# Substitutions in an antibody Fv against a *Bifiguratus adelaidae* protein

The target is the bacterial transcription activator effector binding domain-containing protein from *Bifiguratus adelaidae*, or possibly one domain of it.

Target sequence: MGYQIVDIPERHFLVNEVTIKDHHTSTWKPITDAAFSYLKQFADEAGVALKNETKLYPDDPSDVSLAEVRFWPGYRLADNADIRAIKSKIASTQVRPTSDLAKVDFKVVTLPKQKGAIAFHDAKVDSDGDGKSWGALWAALEGDQDWAMNSQQHLVYSMVRDGDRPEVGYDIVIPVIPKQ

Starting heavy and light variable domains, each numbered sequentially: VH: EVQLVESGAEVKKPGASVKVSCKASGYDFITYFIHWVRQAPGQRLEWMGWINPARSKTKYSQKFQDRVTITRDTSASTAYMELSSLRSEDTAIYYCARPPPAGEDGPPFLNIGLLAYWGQGTLVTVSS VL: QSALTQPASVSGSPGQSITISCTGTSSEVGDDFGVSWFQQHPGKAPKLMLYDDSKRPSGVSSRFSGSKSGNTASLTISGLQAEDEADYYCSSLTSNKPVVFGGGTKLTVL

The predicted pose of the binder on its target:
Amino acid sequence: MGYQIVDIPERHFLVNEVTIKDHHTSTWKPITDAAFSYLKQFADEAGVALKNETKLYPDDPSDVSLAEVRFWPGYRLADNADIRAIKSKIASTQVRPTSDLAKVDFKVVTLPKQKGAIAFHDAKVDSDGDGKSWGALWAALEGDQDWAMNSQQHLVYSMVRDGDRPEVGYDIVIPVIPKQ
Amino acid sequence: EVQLVESGAEVKKPGASVKVSCKASGYDFITYFIHWVRQAPGQRLEWMGWINPARSKTKYSQKFQDRVTITRDTSASTAYMELSSLRSEDTAIYYCARPPPAGEDGPPFLNIGLLAYWGQGTLVTVSS
Amino acid sequence: QSALTQPASVSGSPGQSITISCTGTSSEVGDDFGVSWFQQHPGKAPKLMLYDDSKRPSGVSSRFSGSKSGNTASLTISGLQAEDEADYYCSSLTSNKPVVFGGGTKLTVL
Repeated sequence: MGYQIVDIPERHFLVNEVTIKDHHTSTWKPITDAAFSYLKQFADEAGVALKNETKLYPDDPSDVSLAEVRFWPGYRLADNADIRAIKSKIASTQVRPTSDLAKVDFKVVTLPKQKGAIAFHDAKVDSDGDGKSWGALWAALEGDQDWAMNSQQHLVYSMVRDGDRPEVGYDIVIPVIPKQ
Repeated sequence: EVQLVESGAEVKKPGASVKVSCKASGYDFITYFIHWVRQAPGQRLEWMGWINPARSKTKYSQKFQDRVTITRDTSASTAYMELSSLRSEDTAIYYCARPPPAGEDGPPFLNIGLLAYWGQGTLVTVSS
Repeated sequence: QSALTQPASVSGSPGQSITISCTGTSSEVGDDFGVSWFQQHPGKAPKLMLYDDSKRPSGVSSRFSGSKSGNTASLTISGLQAEDEADYYCSSLTSNKPVVFGGGTKLTVL
């Protein structure tokens, strides 16, 4: 499996929280489409620029109640975004849901400067979802001599590259810390 | 194709321990939880526990938590279930099972409670 | 030791429809979590027949259908055939227990 250990700058994300308790179905695409559309409505109304499409996975199901497992579809914010202003606009901007498939539950998530293991998921070749790509990355990282997944903060994520659509593919990212 | 192949039948005396293996093939072993489920003769299925093989993290049924240990060896693509302090009531077929893929656009862990793929079962007989 | 409640046995004749119930609490069978159904022939591992209350995996006959009302899930087998004679188990993924099975129902085809 091809992967790289890279330096990742501090990143900010605007996300719309989904939990497994609320959405236990195997038909996630309509739910994620709704969650993304509400983020776009907010950004248009509030004048917030959205960058790369992302999906953040903050929980390991082994560590929490299954009803509490979270899923964060979202967008990267620009490095120079005014985060305080965006948080204030979240509190003051009304987004009207167009369906019952997803709620409006926005937050800004900041990930610190950190090392990450990164690989590319080629969605044109592996059109049945990204599970194989995630598996290959986790297996490769288990064998890495120097780096391990952070057992204390269990957030992994995907991010669509600049100019790409998710149907082409996207990076998958596992934040890492030194082994030992 | 996804396969889960379990170790052979075991005969044990009361008080002993048994360790059943479950060798996975046809997929990347650490991407899916492995569950252990047993079935005593003429009895219902009983969930014993699971392991997240990527993190070597486990959850156990309250009934078994004092006697069961689930482990894995990623280099061998194999999960293990060890049951200690065996009693005659532990005579059962022990299965490993794996969930299906999460599907399109879903979280990679979503279908962890669906048991789509099953091993052939391992008979453990506990008799004096 | 929680178990979902199923009838011990049901029977039917070839060509008939039968229904097997699975009852639990709202935190076991309620709207937040899907119920799965398994078929088990003697000497064989269980086979997943339905998930998410009513969805069929690829390769499962449309004669198998599912529904849920309140805290009771139901498996219906239409056009009953001899090979449907087996044990049937429901299971649920709950908010505080990863997997709970029902007690099982023996289906006899007369």

All structures and binding effects here are computational predictions; none is an experimental measurement.

## Step 1: Glutamate in place of heavy Gly103, serine in place of light Gly34

Annotation for the two glycine substitutions: predicted to be affinity-enhancing. In CDR-L1, Gly34 only grazes target His24, whereas serine packs against it. Nearby, light Asp32 and Phe33 gain contacts with target His23. Heavy position 103, in CDR-H3, has no steady contact as either residue.

A closer fit to the target's histidine-bearing loop is a plausible explanation, although the two substitutions are not tested separately. Both are carried forward, and this design becomes the parent sequence.

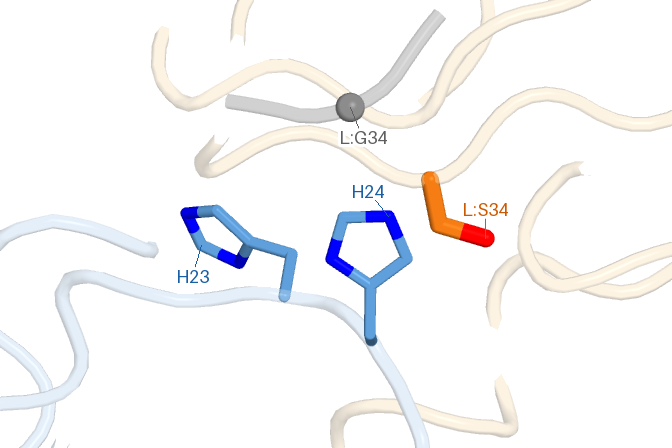
Serine (orange) in place of light Gly34 (gray), with target His23 and His24 (blue). The close-ups each come from a single predicted structure, whose polar contacts are dashed; the discussion ignores those that don't recur across predictions.

## Step 2: Tyrosine in place of heavy Ala102

What is modeled in this case is a larger side chain in CDR-H3, and it appears to enhance binding to the target. Alanine and tyrosine alike merely brush target Asp128, and heavy Arg55 loses its packing against target His154. These contacts do not explain the gain. Tyr102 joins the parent sequence.

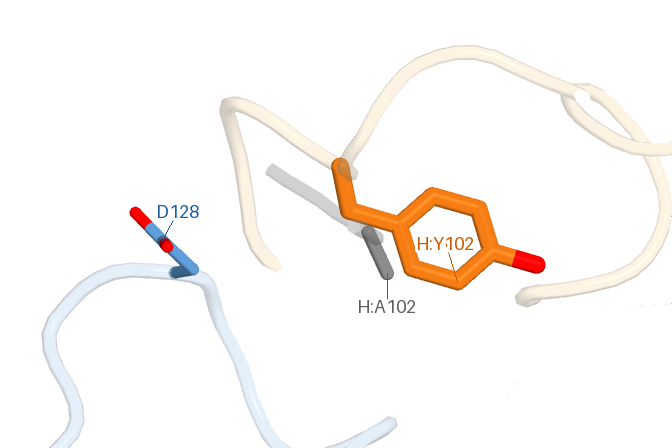
Tyrosine in place of heavy Ala102, with target Asp128.

## Step 3: Glutamine in place of light Asp31, valine in place of light Lys55

As a result of these two substitutions, predicted affinity roughly holds. In CDR-L1, Asp31 lightly touches target Asp22 and His24, and glutamine retains only the faint His24 contact. Position 55, in CDR-L2, has no steady partner before or after. Both charges seem peripheral to the interface, and the parent sequence is unchanged.

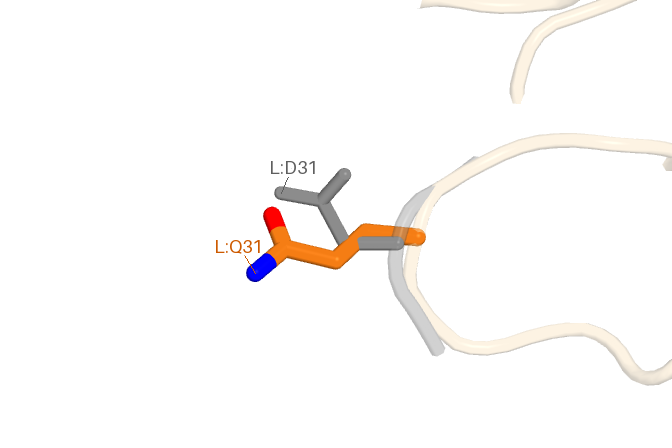
Glutamine in place of light Asp31, with no target residue near enough to be shown.

## Step 4: Glutamate in place of light Asp32, serine in place of light Asp52

Annotation for the two aspartate substitutions: predicted to be strongly affinity-reducing. Asp32, in CDR-L1, forms a salt bridge with target Lys21 and a backbone hydrogen bond with His23. The longer glutamate keeps only packing against Lys21. Asp52, in CDR-L2, packs against target His24 and Thr25 and makes hydrogen bonds to Thr25, including its backbone. Serine loses all of these, and the binder shifts on the target.

Serine is probably too short to stand in for the carboxylate, though either substitution could contribute. Neither is kept.

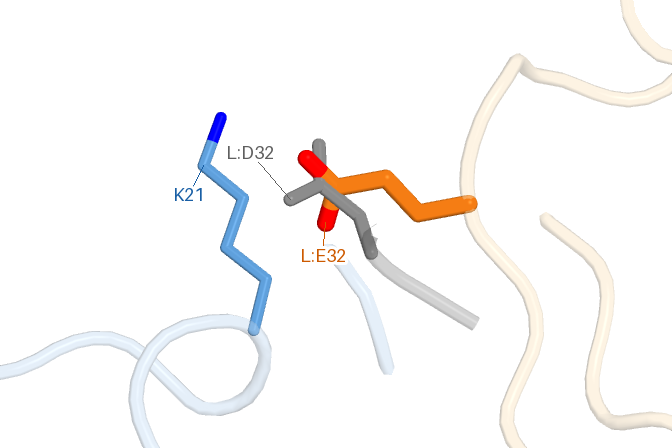
Glutamate in place of light Asp32, with target Lys21 and the old binder superimposed on the new pose.

## Step 5: Heavy glycine, serine, tryptophan and tyrosine in place of Asp28, Ile30, Arg55 and Phe109, respectively

What is modeled in this case is a change to all three heavy-chain CDRs, and it appears to impair binding to the target. Gly28 loses the salt bridge to target Lys132, and Ser30 trades packing on target Gly135 and Ala139 for Trp138. Trp55 packs against target His154 but cannot reproduce arginine's salt bridge to Asp60. Tyr109 gains a hydrogen bond to the backbone of target Asp59 while losing Ile20 and Tyr57.

The lost charge pairs and hydrophobic contacts may together outweigh the new bond. The parent sequence stands.

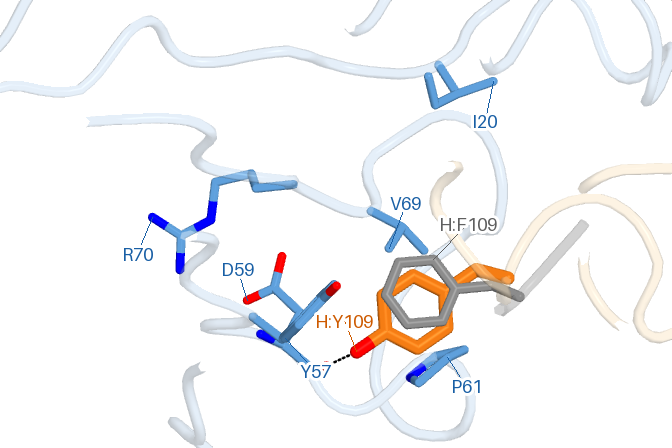
Tyrosine in place of heavy Phe109, with target Ile20, Tyr57, Asp59, Pro61, Val69 and Arg70.

## Step 6: Alanine in place of light Pro98

As a result of this CDR-L3 substitution, predicted affinity decreases. Proline grazes target Leu66, while alanine has no steady contact, and heavy-chain contacts around target Ser62 rearrange. So faint a contact seems insufficient to explain the loss. Proline restricts the backbone, so it may also help shape the loop. Pro98 stays.

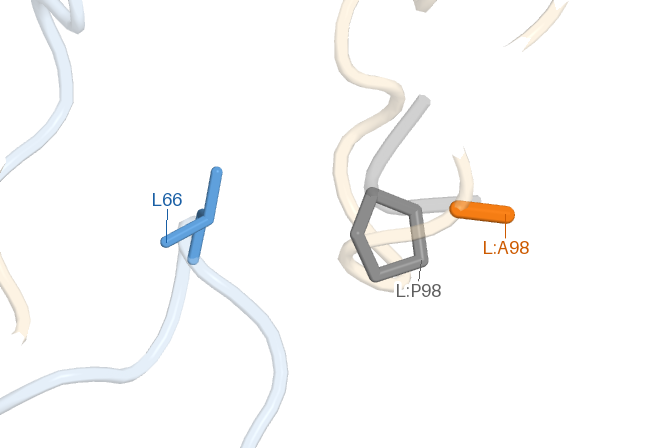
Alanine in place of light Pro98, with target Leu66.

## Step 7: Threonines in place of heavy Asp28 and Ile30, glycine in place of heavy Glu104, alanine in place of light Pro98

Annotation for this set: predicted to be affinity-reducing. In CDR-H1, Thr28 gives up the salt bridge to target Lys132 and packs on Gly135 and Ala136. Thr30 preserves isoleucine's packing and adds a hydrogen bond to the backbone of target Gly135. Position 104 exchanges a faint contact with target Lys29 for one with Trp28, and Ala98 again loses Leu66.

Because Ala98 is unfavorable alone, this result says little about the other three substitutions. None is adopted here.

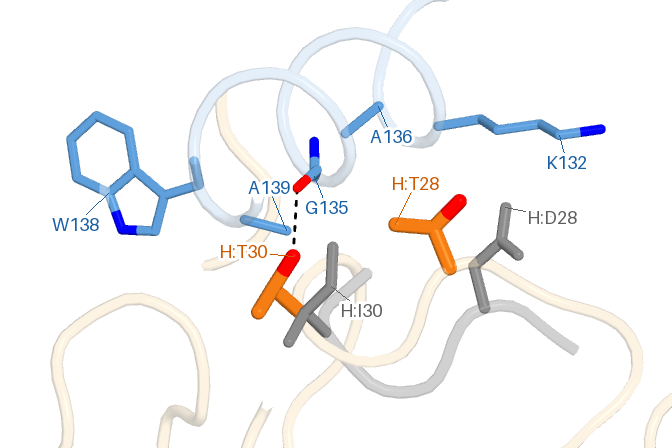
Threonines in place of heavy Asp28 and Ile30, with target Lys132, Gly135, Ala136, Trp138 and Ala139.

## Step 8: Tyrosine, phenylalanine and leucine in place of heavy Asn52, Pro108 and Ile112, respectively; phenylalanine in place of light Asp32

What is modeled in this case is a more aromatic binding surface, and it appears to leave binding to the target largely unaffected. Tyr52 packs on target Trp138, where asparagine only brushed Asp60. Phe108 loses a faint contact with target Tyr57, and Leu112 sits more loosely against Pro61.

Light Phe32 forfeits the salt bridge to target Lys21 but keeps the packing and backbone hydrogen bond, and it no longer places a negative charge beside target Asp22. Gains and losses may cancel. The salt bridge seems dispensable, which points toward light Asp52 as the larger loss in step 4. The parent sequence is retained.

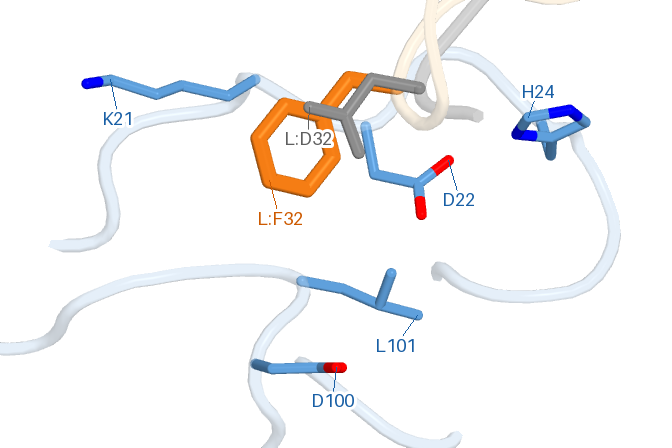
Phenylalanine in place of light Asp32, with target residues including Lys21, Asp22 and His24.

## Step 9: Phenylalanine in place of light Asp52, asparagine in place of light Asp53

As a result of these CDR-L2 substitutions, predicted affinity decreases sharply. Phe52 packs on target Ser26, but its ring cannot make aspartate's hydrogen bonds to Thr25. Asn53, although similar to aspartate in shape, loses the hydrogen bond to target His24. Together with step 4, this suggests that the target loop needs well-placed hydrogen-bond acceptors. Both aspartates stay.

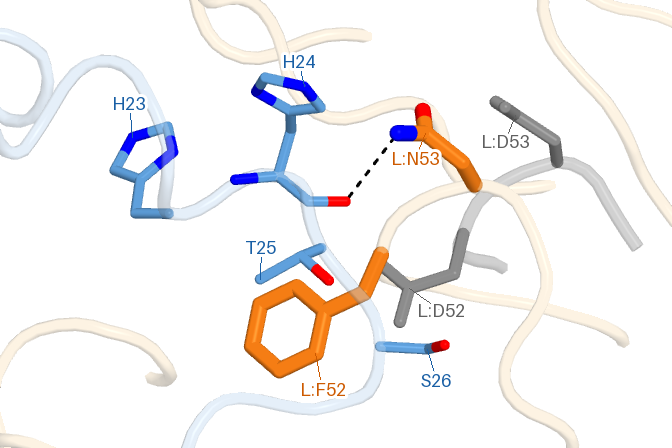
Phenylalanine and asparagine in place of light Asp52 and Asp53, with target His23, His24, Thr25 and Ser26.

## Step 10: Threonine in place of heavy Asp28, lysines in place of heavy Glu104 and Leu114, alanine in place of light Lys97

Annotation for these four substitutions: predicted to be affinity-enhancing. Where Glu104 grazes target Lys29, lysine packs on Ser127. That serine lies between target Asp126 and Asp128, so a positive charge may suit the region, although no salt bridge appears.

Thr28 loses the salt bridge to target Lys132, which is evidently not essential. Lys114 touches the target only lightly, as leucine does, and light position 97 has no steady contact either way. No single substitution can take the credit, and all four enter the parent sequence.

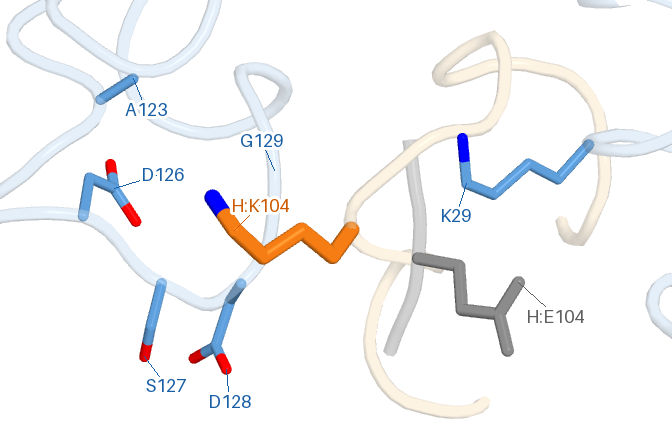
Lysine in place of heavy Glu104, with target Lys29, Ala123 and the loop from Asp126 to Gly129.

## Step 11: Tyrosine in place of heavy Lys104

What is modeled in this case is a single CDR-H3 substitution, and it appears to impair binding to the target severely. Tyrosine loses the packing on target Ser127 and just reaches Gly129. In the same loop, heavy Glu103 and Pro108 lose their packing on target Thr25 and Tyr57. A flexible, positive side chain probably fits beside the target's acidic loop better than a neutral ring. Lys104 stays.

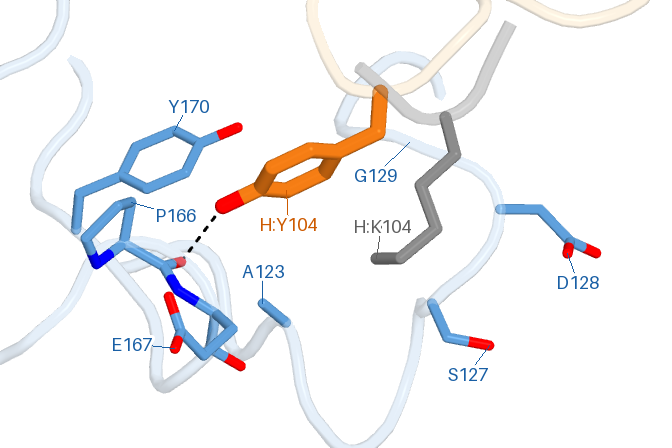
Tyrosine in place of heavy Lys104, with target residues including Ala123, Ser127, Asp128 and Gly129.

## Step 12: Tyrosine, arginine and alanine in place of heavy Arg55, Lys104 and Gly113, respectively; phenylalanine in place of light Pro98

As a result of this combination, predicted affinity falls steeply. In CDR-H2, Tyr55 contacts target Met149 and His154 but loses arginine's salt bridge to Asp60 and packing on Trp138. Arg104 keeps the positive charge yet only skims the target loop around Ser127. Ala113 and light Phe98 both lose contact with target Leu66.

The losses at positions 55 and 98 echo steps 5 and 6, so arginine at 104 cannot be judged separately. The parent sequence is unchanged.

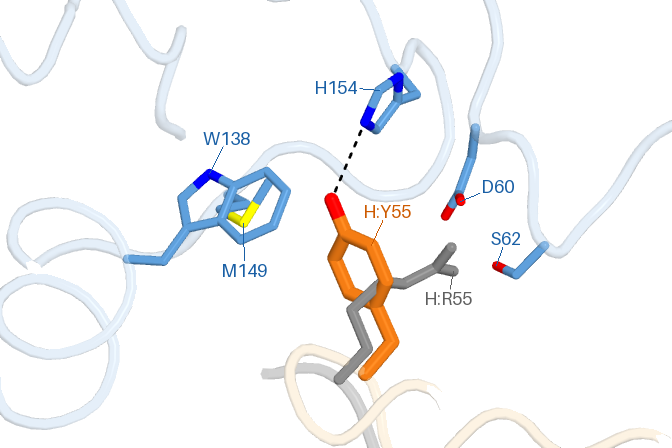
Tyrosine in place of heavy Arg55, with target Asp60, Ser62, Trp138, Met149 and His154 and the old binder superimposed on the new pose.

## Step 13: Leucine in place of heavy Phe109, serine in place of heavy Leu110

Annotation for these CDR-H3 substitutions: predicted to be affinity-reducing. Leu109 keeps target Pro61 and Val69 but no longer reaches Ile20 or Tyr57. Leu110 packs against target His23, Thr25 and Trp28, whereas serine only brushes Thr25. The smaller side chains probably leave this largely hydrophobic patch underfilled. Neither is kept.

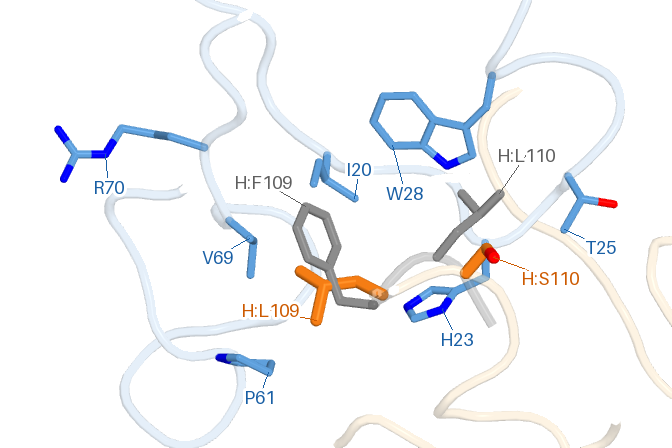
Leucine and serine in place of heavy Phe109 and Leu110, with target residues including Ile20, His23, Thr25, Trp28, Pro61 and Val69.

## Step 14: Tryptophan in place of heavy Phe109, phenylalanine in place of light Asp32

What is modeled in this case is a pair of bulkier side chains, and it appears to leave binding to the target about the same. Trp109 retains target Tyr57, Pro61 and Val69 and exchanges Ile20 for Phe71, suggesting room for a larger ring. Light Asp32 has only faint contacts in the current parent sequence, and phenylalanine has no steady ones. The pair is not carried forward.

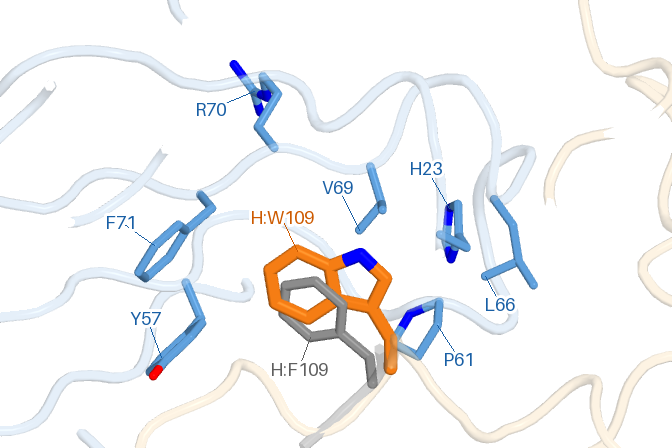
Tryptophan in place of heavy Phe109, with target residues including Tyr57, Pro61, Val69 and Phe71.

## Step 15: Isoleucine in place of heavy Leu110, aspartate in place of light Pro98

As a result of this pair, predicted affinity drops markedly. Ile110, branched closer to the backbone, keeps target Thr25 and Trp28 but loses His23. Asp98 loses proline's packing on target Leu66, a nonpolar partner poorly suited to a carboxylate. Every replacement of Pro98 accompanies a decline, although isoleucine may contribute here. The parent sequence stands.

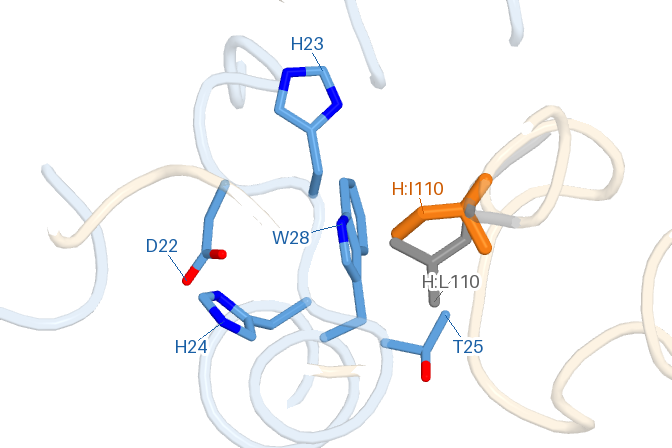
Isoleucine in place of heavy Leu110, with target Asp22, His23, His24, Thr25 and Trp28.

## Step 16: Asparagine, threonine and valine in place of heavy Lys57, Lys104 and Pro108, respectively; leucine in place of light Asp53

Annotation for this group: predicted to be strongly affinity-reducing. In CDR-H2, Asn57 offers a hydrogen bond to target Asp60 where lysine forms salt bridges with Asp60 and Asp63. Thr104 packs on target Trp28 instead of Ser127, Val108 loses Tyr57, and light Leu53 loses the hydrogen bond to His24. The binder shifts, and the cost cannot be divided among the substitutions. None is kept.

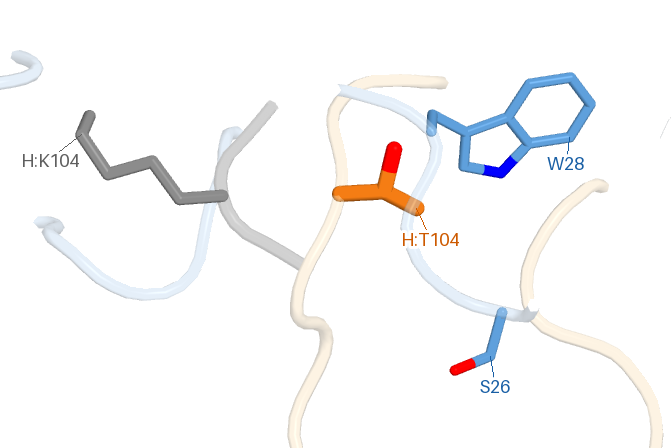
Threonine in place of heavy Lys104, with target Ser26 and Trp28 and the old binder superimposed on the new pose.

## The resulting design

The best design is the parent sequence from step 10, which is predicted to bind far better than the starting Fv and has a confidently modeled interface. It carries heavy Thr28, Tyr102, Glu103, Lys104 and Lys114, with light Ser34 and Ala97.

Final sequence: VH: EVQLVESGAEVKKPGASVKVSCKASGYTFITYFIHWVRQAPGQRLEWMGWINPARSKTKYSQKFQDRVTITRDTSASTAYMELSSLRSEDTAIYYCARPPPYEKDGPPFLNIGKLAYWGQGTLVTVSS VL: QSALTQPASVSGSPGQSITISCTGTSSEVGDDFSVSWFQQHPGKAPKLMLYDDSKRPSGVSSRFSGSKSGNTASLTISGLQAEDEADYYCSSLTSNAPVVFGGGTKLTVL

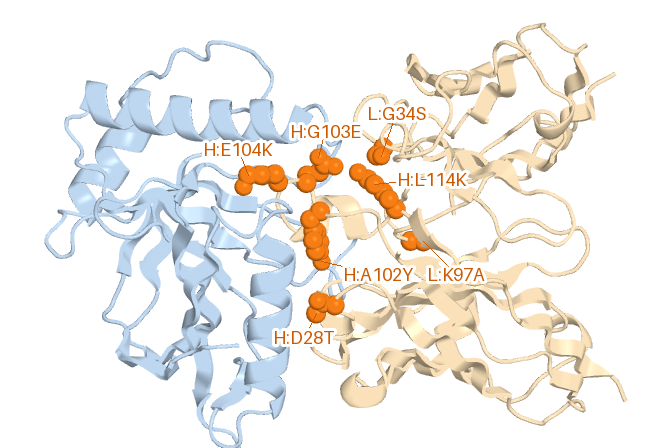
The final complex, with the target pale blue, the binder pale orange and side chains that differ from the start as orange spheres.

## What this target asks of a binder

The predictions favor a hydrophobic CDR-H3 core. Heavy Pro107 and Pro108 meet target Tyr57, Leu110 covers Trp28, and Phe109 spans Ile20, Tyr57, Pro61 and Val69. Position 109 seems to prefer a large, nonpolar aromatic ring. Heavy Trp50 and Ile112 and light Pro98 pack against target Leu66.

Around this core, the models favor complementary polar groups: light Asp52 and Asp53 for target Thr25 and His24, heavy Arg55 and Lys57 for target Asp60 and Asp63, and heavy Lys104 beside the acidic loop around target Ser127. Charges at heavy 28 and light 31, 32 and 55 appear less important.

The clearest changes to avoid, each unfavorable alone in the predictions, are tyrosine in place of heavy Lys104 and alanine in place of light Pro98. Combined substitutions also argue against removing the CDR-L2 aspartates, neutralizing heavy Arg55 or Lys57, or shrinking heavy Phe109 and Leu110.